The binder covers a mostly helical surface of the hydrogenase maturation protease from Bacteroides sp., where nonpolar side chains lie beside polar and acidic ones. All structures and outcomes here come from computation, not from measurements of binding.

Target sequence: MTPTDLNDRDVMQQRVLIMGIGNLVLQDEGFGIHVIRELQNSQLPPYVDLLDGGTAGLHLMGYLQQYERVVVVDAALDSYPEGTLRCLKPSFGEFPPLVTAHEIGLKDVLEALTVTGFCPEVTLIVCSVKKYTSLGVDLSPAVRASVLPAARMALKVADCGS

Starting binder, a 63-residue helical miniprotein: MSEVERALRRMERLLREPDPPIKEIAGIYLAATTGLEMSEESIRRAERLLLRALRRYRERRAR

Computed backbone of the complex, before any changes:
Amino acid sequence: MTPTDLNDRDVMQQRVLIMGIGNLVLQDEGFGIHVIRELQNSQLPPYVDLLDGGTAGLHLMGYLQQYERVVVVDAALDSYPEGTLRCLKPSFGEFPPLVTAHEIGLKDVLEALTVTGFCPEVTLIVCSVKKYTSLGVDLSPAVRASVLPAARMALKVADCGS
Amino acid sequence: MSEVERALRRMERLLREPDPPIKEIAGIYLAATTGLEMSEESIRRAERLLLRALRRYRERRAR
Repeated sequence: MTPTDLNDRDVMQQRVLIMGIGNLVLQDEGFGIHVIRELQNSQLPPYVDLLDGGTAGLHLMGYLQQYERVVVVDAALDSYPEGTLRCLKPSFGEFPPLVTAHEIGLKDVLEALTVTGFCPEVTLIVCSVKKYTSLGVDLSPAVRASVLPAARMALKVADCGS
Repeated sequence: MSEVERALRRMERLLREPDPPIKEIAGIYLAATTGLEMSEESIRRAERLLLRALRRYRERRAR
């Protein structure tokens, strides 16, 4: 197998988006954005695209419909210890409690895509956080320690491919 | 009338039906927001219409 054959196949059939979602000015709620910033400093496979998805919203439908596979990185308000990373295949009955967007979040976007018939395969990487009500761009120590591991996990998921 | 206004009015008409056709409404939203030049105001209007349709859809599924 030549590099040309592999590259052509990867480009045509395995375009992957890694999207970070969060609110950068709400401390640990910015986790997904921090991971995207870490990945921007990395050498990426040619079939991997990055997106800062902000706090999500229905406008993401147009971006997401362009991909067969999407890796989403976000924070979750759950009962796991802070900084705990989980890699999930979300379903609408078992979607984790993400910190992004109060009424229009990733779940809404994916549901809307599903009803149109244009829904990518989604893998969700979440970091467990506590709820904060103060402004700040700094991550708590436990959550900050998970940024690099989450970036590596996202790349591994994207590379594992199909 | 513009193509954007026609799309938005069609979404509004469909949303008024007793059982709004969510697939068609979402399809119009997606086609408009990816294929037409829209002002920020028109984009927000389309988003509100789709969100209302999703809420109606969820309410029926929950029963």

Each design mutates the current lead, initially this starting binder, and is judged against it.

Q: Is the binder mutation Leu50Asn predicted to help, hurt or be neutral?

A: It hurts. Leu50, on the binder's third helix, rests against target Leu58 and Met61, whereas the asparagine design cannot be placed confidently on the target. A polar amide probably suits this greasy patch poorly.

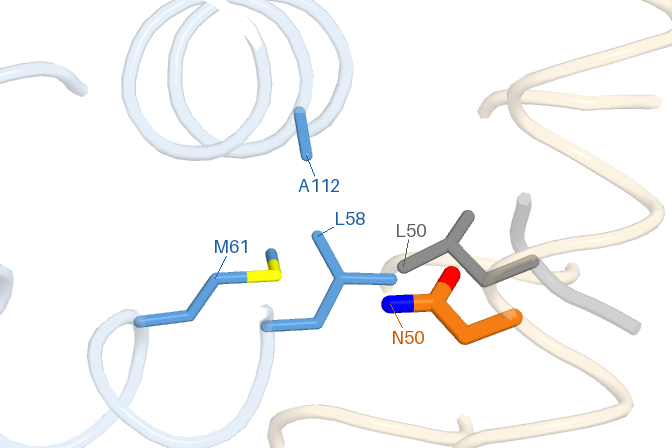
Leu50Asn near target Leu58, Met61 and Ala112, with the old side chain gray, the new one orange and target residues blue. Dashes in these pictures mark polar contacts in a single prediction; only those that persist from model to model count as bonds in the text.

Q: How is Glu47Lys expected to change binding?

A: It erodes predicted binding. Glu47, also on the third helix, lies against target Leu58, and lysine leaves the binding arrangement uncertain. Glutamate's charge or shape may matter, though that contact alone does not explain the loss.

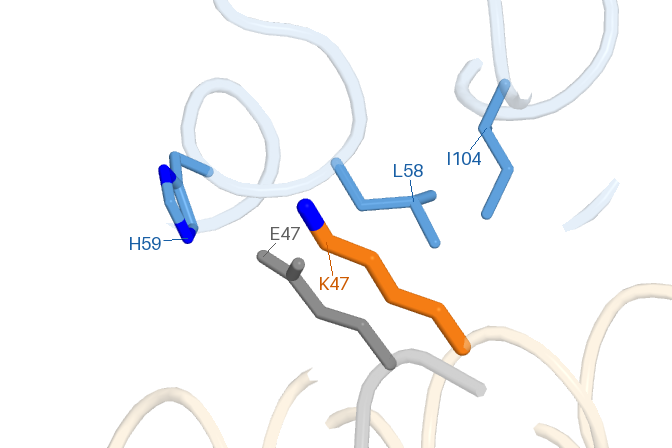
Glu47Lys beside target Leu58, His59 and Ile104.

Q: Are Ala26Ser, Leu30Ile and Glu47Phe together harmful or helpful to the modelled complex?

A: Harmful. On the second helix, Ala26 grazes target Ala112, Val115 and Thr116, and Leu30 meets Met61 and Gln65. With both changed and Glu47 replaced, no reliable complex emerges, and the blame cannot be apportioned.

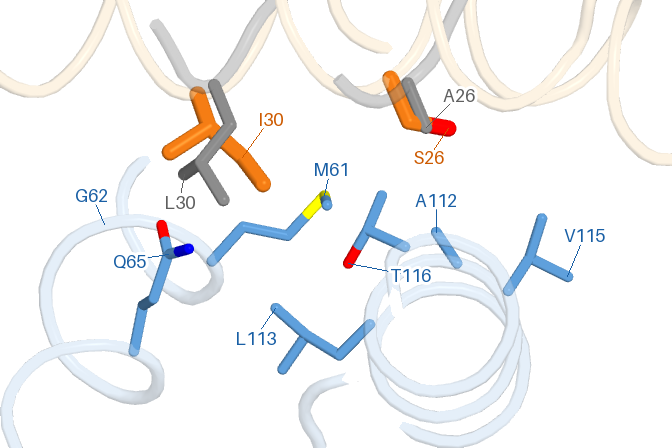
Ala26Ser and Leu30Ile among target Met61, Gln65, Ala112, Val115 and Thr116.

Q: Where does Tyr29Phe stand against the current lead in predicted binding?

A: Ahead, and it becomes the lead. Tyr29, on the second helix, contacts target Leu58 and Met61 and hydrogen-bonds to Leu58's backbone. Phenylalanine loses that bond but keeps both contacts and adds His59. Binder Glu47 also gains a hydrogen bond to His59, and binder Leu54 reaches target Glu111. Dropping the hydroxyl may let the ring and its neighbors settle better.

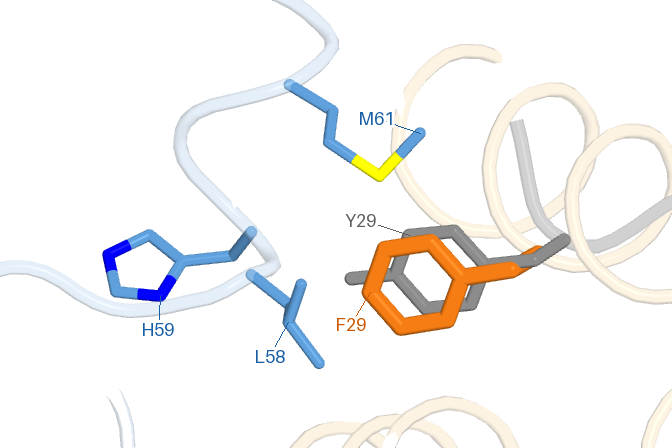
Tyr29Phe with target Leu58, His59 and Met61.

Q: How would you rate the predicted effect of Lys23Glu, Glu47Ile and Leu51Tyr?

A: They hurt badly. In the lead, Lys23 touches target Thr116, Leu51 touches Ile104, and Glu47 hydrogen-bonds to His59 and the backbone of Leu58 and His59. Isoleucine cannot make those side-chain bonds, but any of the mutations could be why the design has no dependable placement.

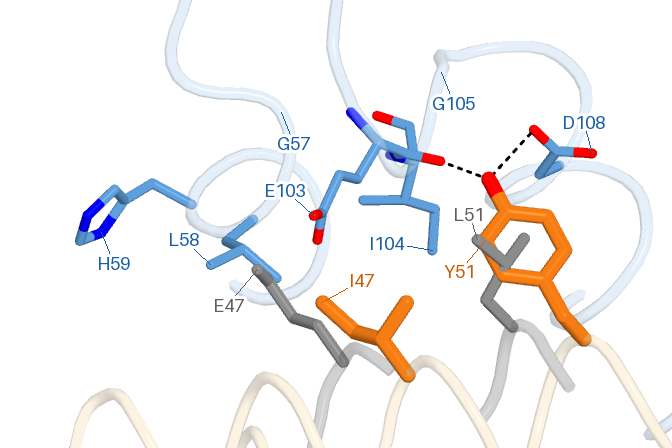
Glu47Ile and Leu51Tyr near target Leu58, His59, Ile104 and Asp108.

Q: What does Phe29Trp do to computed binding?

A: It erodes it sharply. Phe29 fits against target Leu58, His59 and Met61, but tryptophan yields no trustworthy complex. The larger double ring is probably too bulky here.

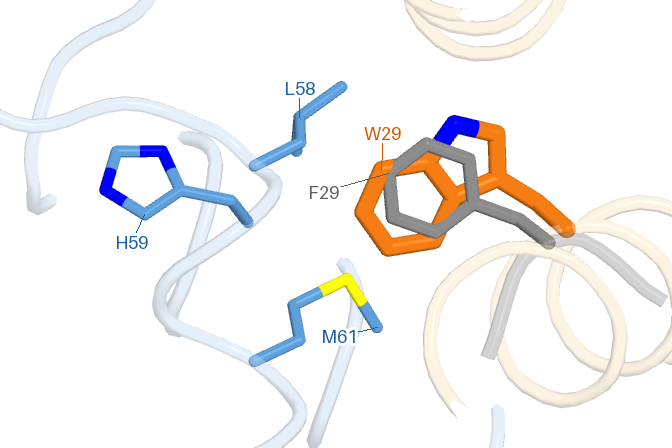
Phe29Trp with target Leu58, His59 and Met61.

Q: Is Arg58Asp predicted to be harmful or helpful?

A: Harmful. Binder Arg58, on the third helix, forms salt bridges with target Asp108 and Glu111. Aspartate gives these up and puts a negative charge near Glu111, which likely repels it. Binder Arg55 picks up a bridge to Asp108, apparently without making up the loss.

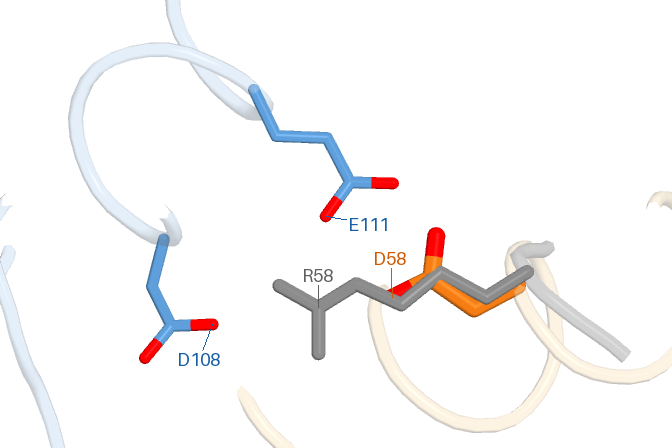
Arg58Asp facing target Asp108 and Glu111.

Q: Where does the modelling put Leu51Met relative to the current lead?

A: Ahead, so Met51 is kept. Leucine at this third-helix position meets only target Ile104, while methionine also reaches Leu58 and Asp108. Its longer, flexible chain seems to fill the space between them better.

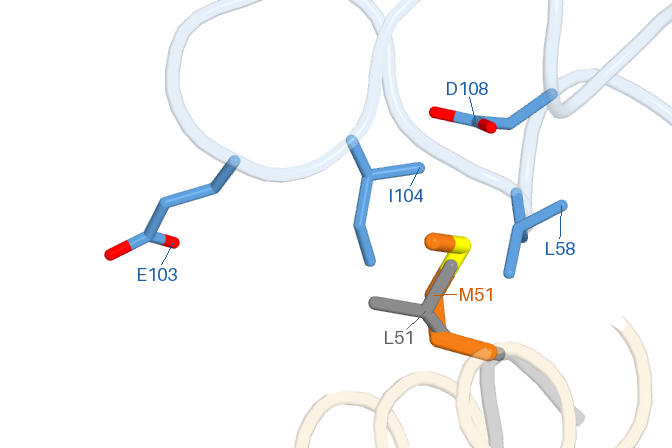
Leu51Met among target Leu58, Ile104 and Asp108.

Q: Should Ile43Phe be expected to help, hurt or be neutral?

A: It helps and is carried forward. Ile43, on the third helix, only brushes target His59, whereas phenylalanine sits against it. Binder Glu47 loses its hydrogen bonds to His59, so the contact between rings appears to be worth that price.

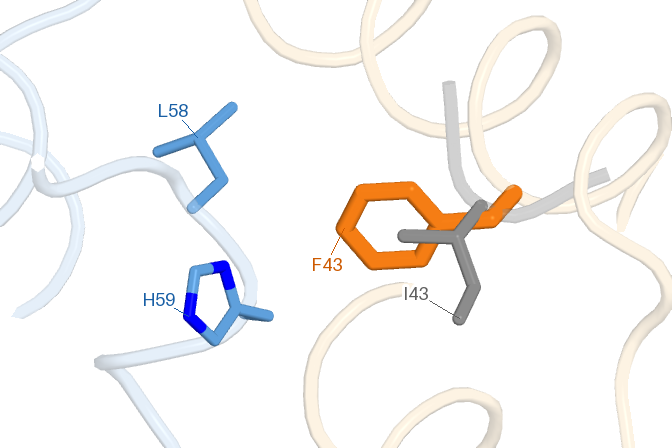
Ile43Phe beside target Leu58 and His59.

Q: How does Tyr57Val alter predicted binding?

A: It leaves it about as is, and the lead keeps tyrosine. Tyr57, on the third helix, leans on target Val115, while the shorter valine makes no lasting contact. That interaction seems to contribute little.

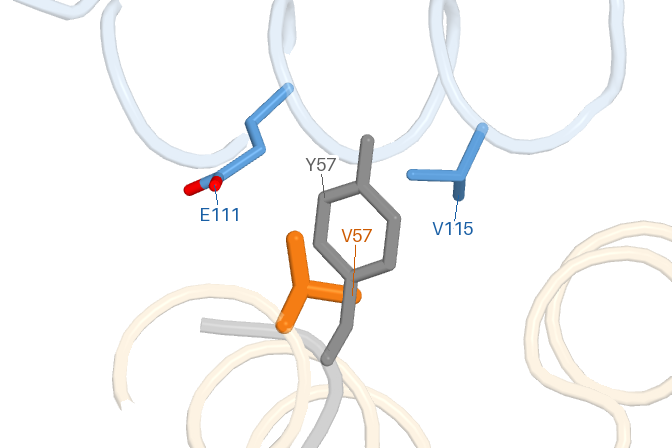
Tyr57Val near target Glu111 and Val115.

Q: Is Glu47Ile alone harmful or helpful to the computed complex?

A: Very harmful. Glu47 now lies against target Leu58 and Ile104, yet hydrophobic isoleucine leaves the binder without a credible position. The His59 hydrogen bonds are already gone, so their loss is not the cause. Since lysine also fares worse, glutamate's particular shape and charge may both count.

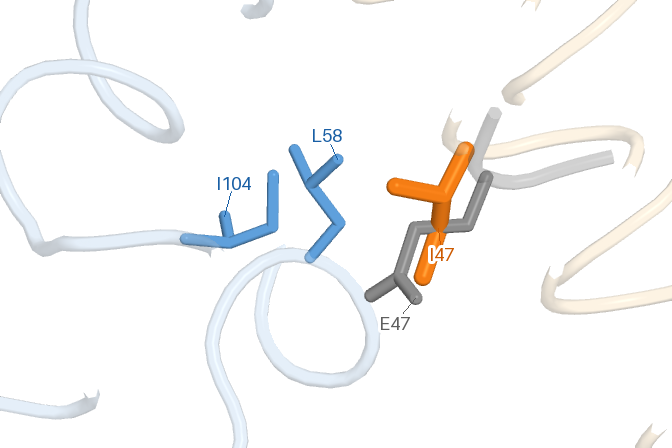
Glu47Ile with target Leu58 and Ile104.

Q: Where does a design with Phe29Ile, Leu30Phe and Glu47Lys stand in predicted binding?

A: Far behind the current lead. Phe29, Leu30 and Glu47 together cover target Leu58, Met61, Gln65 and Ile104, and replacing them leaves the complex unresolved. Glu47Lys is unfavorable alone in the starting binder, but each mutation's share here is unknown.

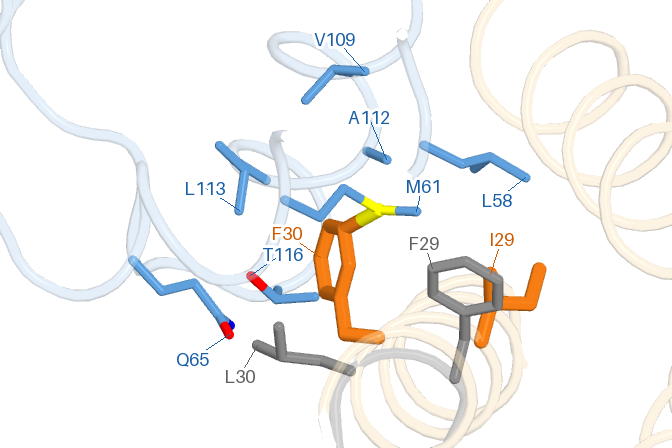
Phe29Ile and Leu30Phe near target Leu58, Met61 and Gln65.

Q: How would you rate Phe29Arg for modelled binding?

A: It hurts greatly. The phenyl ring nestles against target Leu58 and Met61, and arginine gives no convincing arrangement. These nonpolar neighbors probably accommodate a charge poorly.

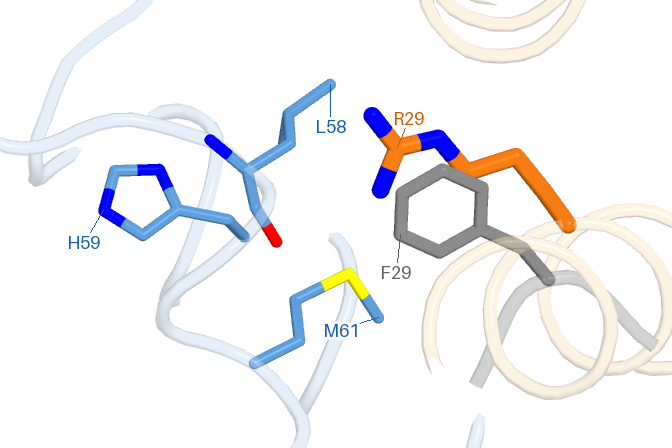
Phe29Arg with target Leu58, His59 and Met61.

Q: What is Phe43Gln expected to do to binding?

A: It weakens predicted binding. Glutamine only skims target His59, and binder Glu47 loses touch with Ile104. Like the original isoleucine, glutamine lacks the flat aromatic face that seems to suit the histidine.

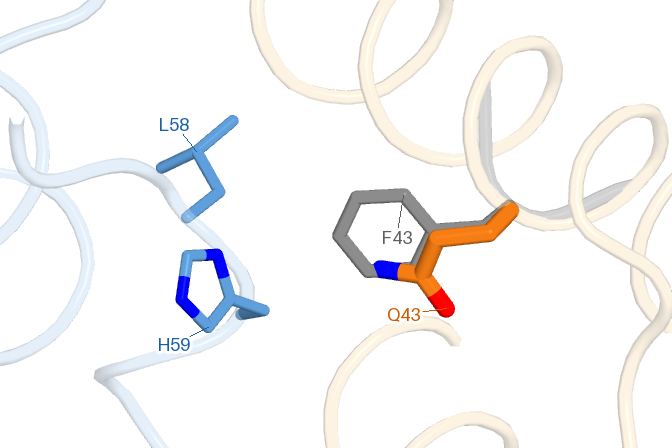
Phe43Gln beside target Leu58 and His59.

Q: Is Leu30Met harmful or helpful in the prediction?

A: Harmful. Both side chains meet target Met61 and Gln65, so the contacts do not explain the difference. Leucine's branched, less flexible shape may simply fit better.

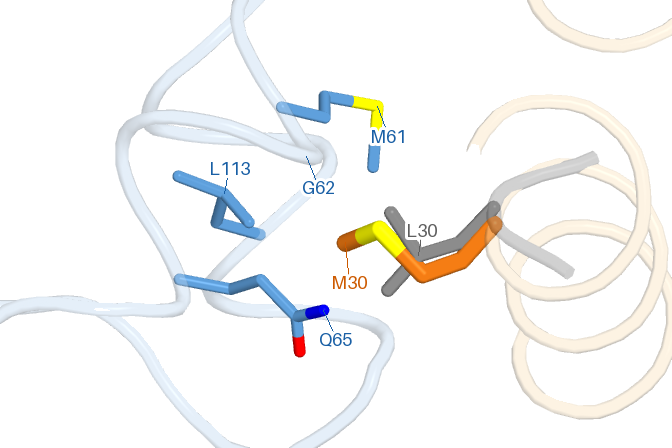
Leu30Met near target Met61, Gln65 and Leu113.

Q: Where does Lys23Arg stand against the current lead in computed binding?

A: About level, so lysine stays. Lys23, on the second helix, touches target Val115 and Thr116, and arginine retains only Thr116. Either long, positive side chain appears acceptable.

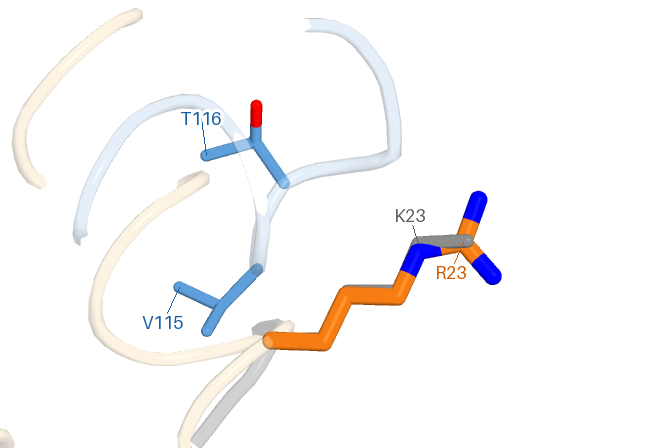
Lys23Arg beside target Val115 and Thr116.

Q: Are Ala7Val, Gly27Leu and Tyr57Leu together predicted to help, hurt or be neutral?

A: They help, and all are kept. Position 7, on the first helix, has no persistent target contact either way, and Leu57 only grazes target Glu111 and Val115, loosening tyrosine's contact with Val115. On the second helix, Gly27 scarcely reaches target Thr116, while leucine lies against Thr116 and Phe118. Binder Ile22 loses Val115, and Lys23 loses Thr116. Leu27's added nonpolar contact is a plausible source of the gain, but no design isolates it.

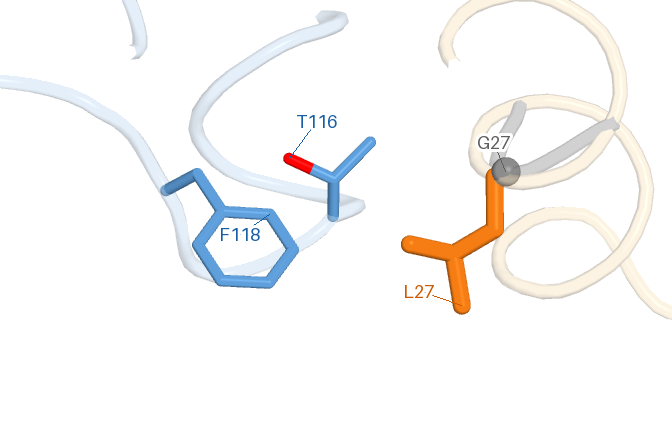
Gly27Leu with target Thr116 and Phe118.

Q: How does Glu17Arg change expected binding?

A: Hardly at all, and it is not adopted. Neither residue at this binder loop position stays in contact with the target, which probably explains why reversing the charge matters so little.

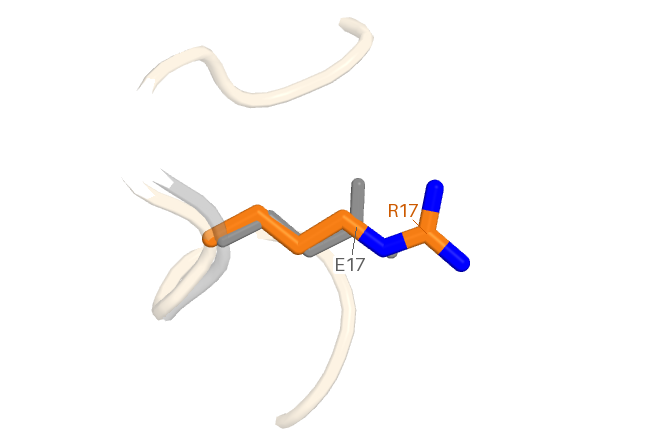
Glu17Arg, with no target residue close enough to be drawn.

The best design overall carries Ala7Val, Gly27Leu, Tyr29Phe, Ile43Phe, Leu51Met and Tyr57Leu. It is predicted to bind far better than the starting binder, with a confidently modelled interface.

Final sequence: MSEVERVLRRMERLLREPDPPIKEIALIFLAATTGLEMSEESFRRAERLLMRALRRLRERRAR

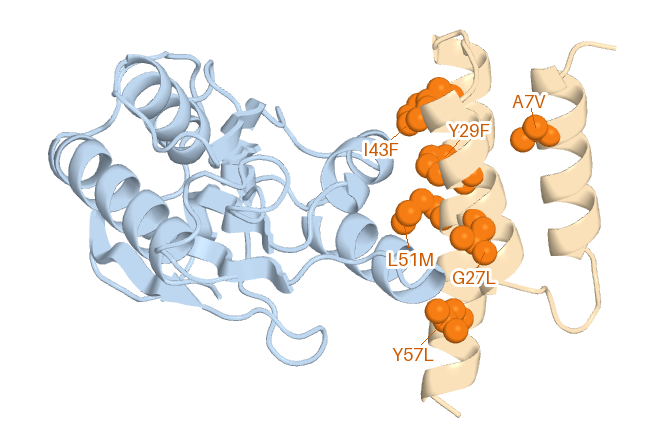
The final complex, with the target pale blue, the binder pale orange and side chains that differ from the start shown as orange spheres.

For this target, the predictions favor well-fitted nonpolar side chains around its Leu58, Met61 and Ile104: phenylalanine at binder position 29, leucine at 30 and 50, and methionine at 51. They also favor an aromatic ring at 43 against target His59, and glutamate at 47 despite its nonpolar neighbors. Binder Leu54 covers target Ala112, and Leu27 extends the interface to Thr116 and Phe118, although its benefit is seen only in combination.

The target's acidic Asp108 and Glu111 call for positive charge, supplied by binder Arg58, with Arg61 also bridging to Glu111 in the final model. Binder positions 17, 23 and 57 tolerate the single substitutions tried. The predictions argue against extra bulk or a charge at 29, methionine at 30, a polar amide at 43 or 50, lysine or isoleucine at 47, and an acid at 58.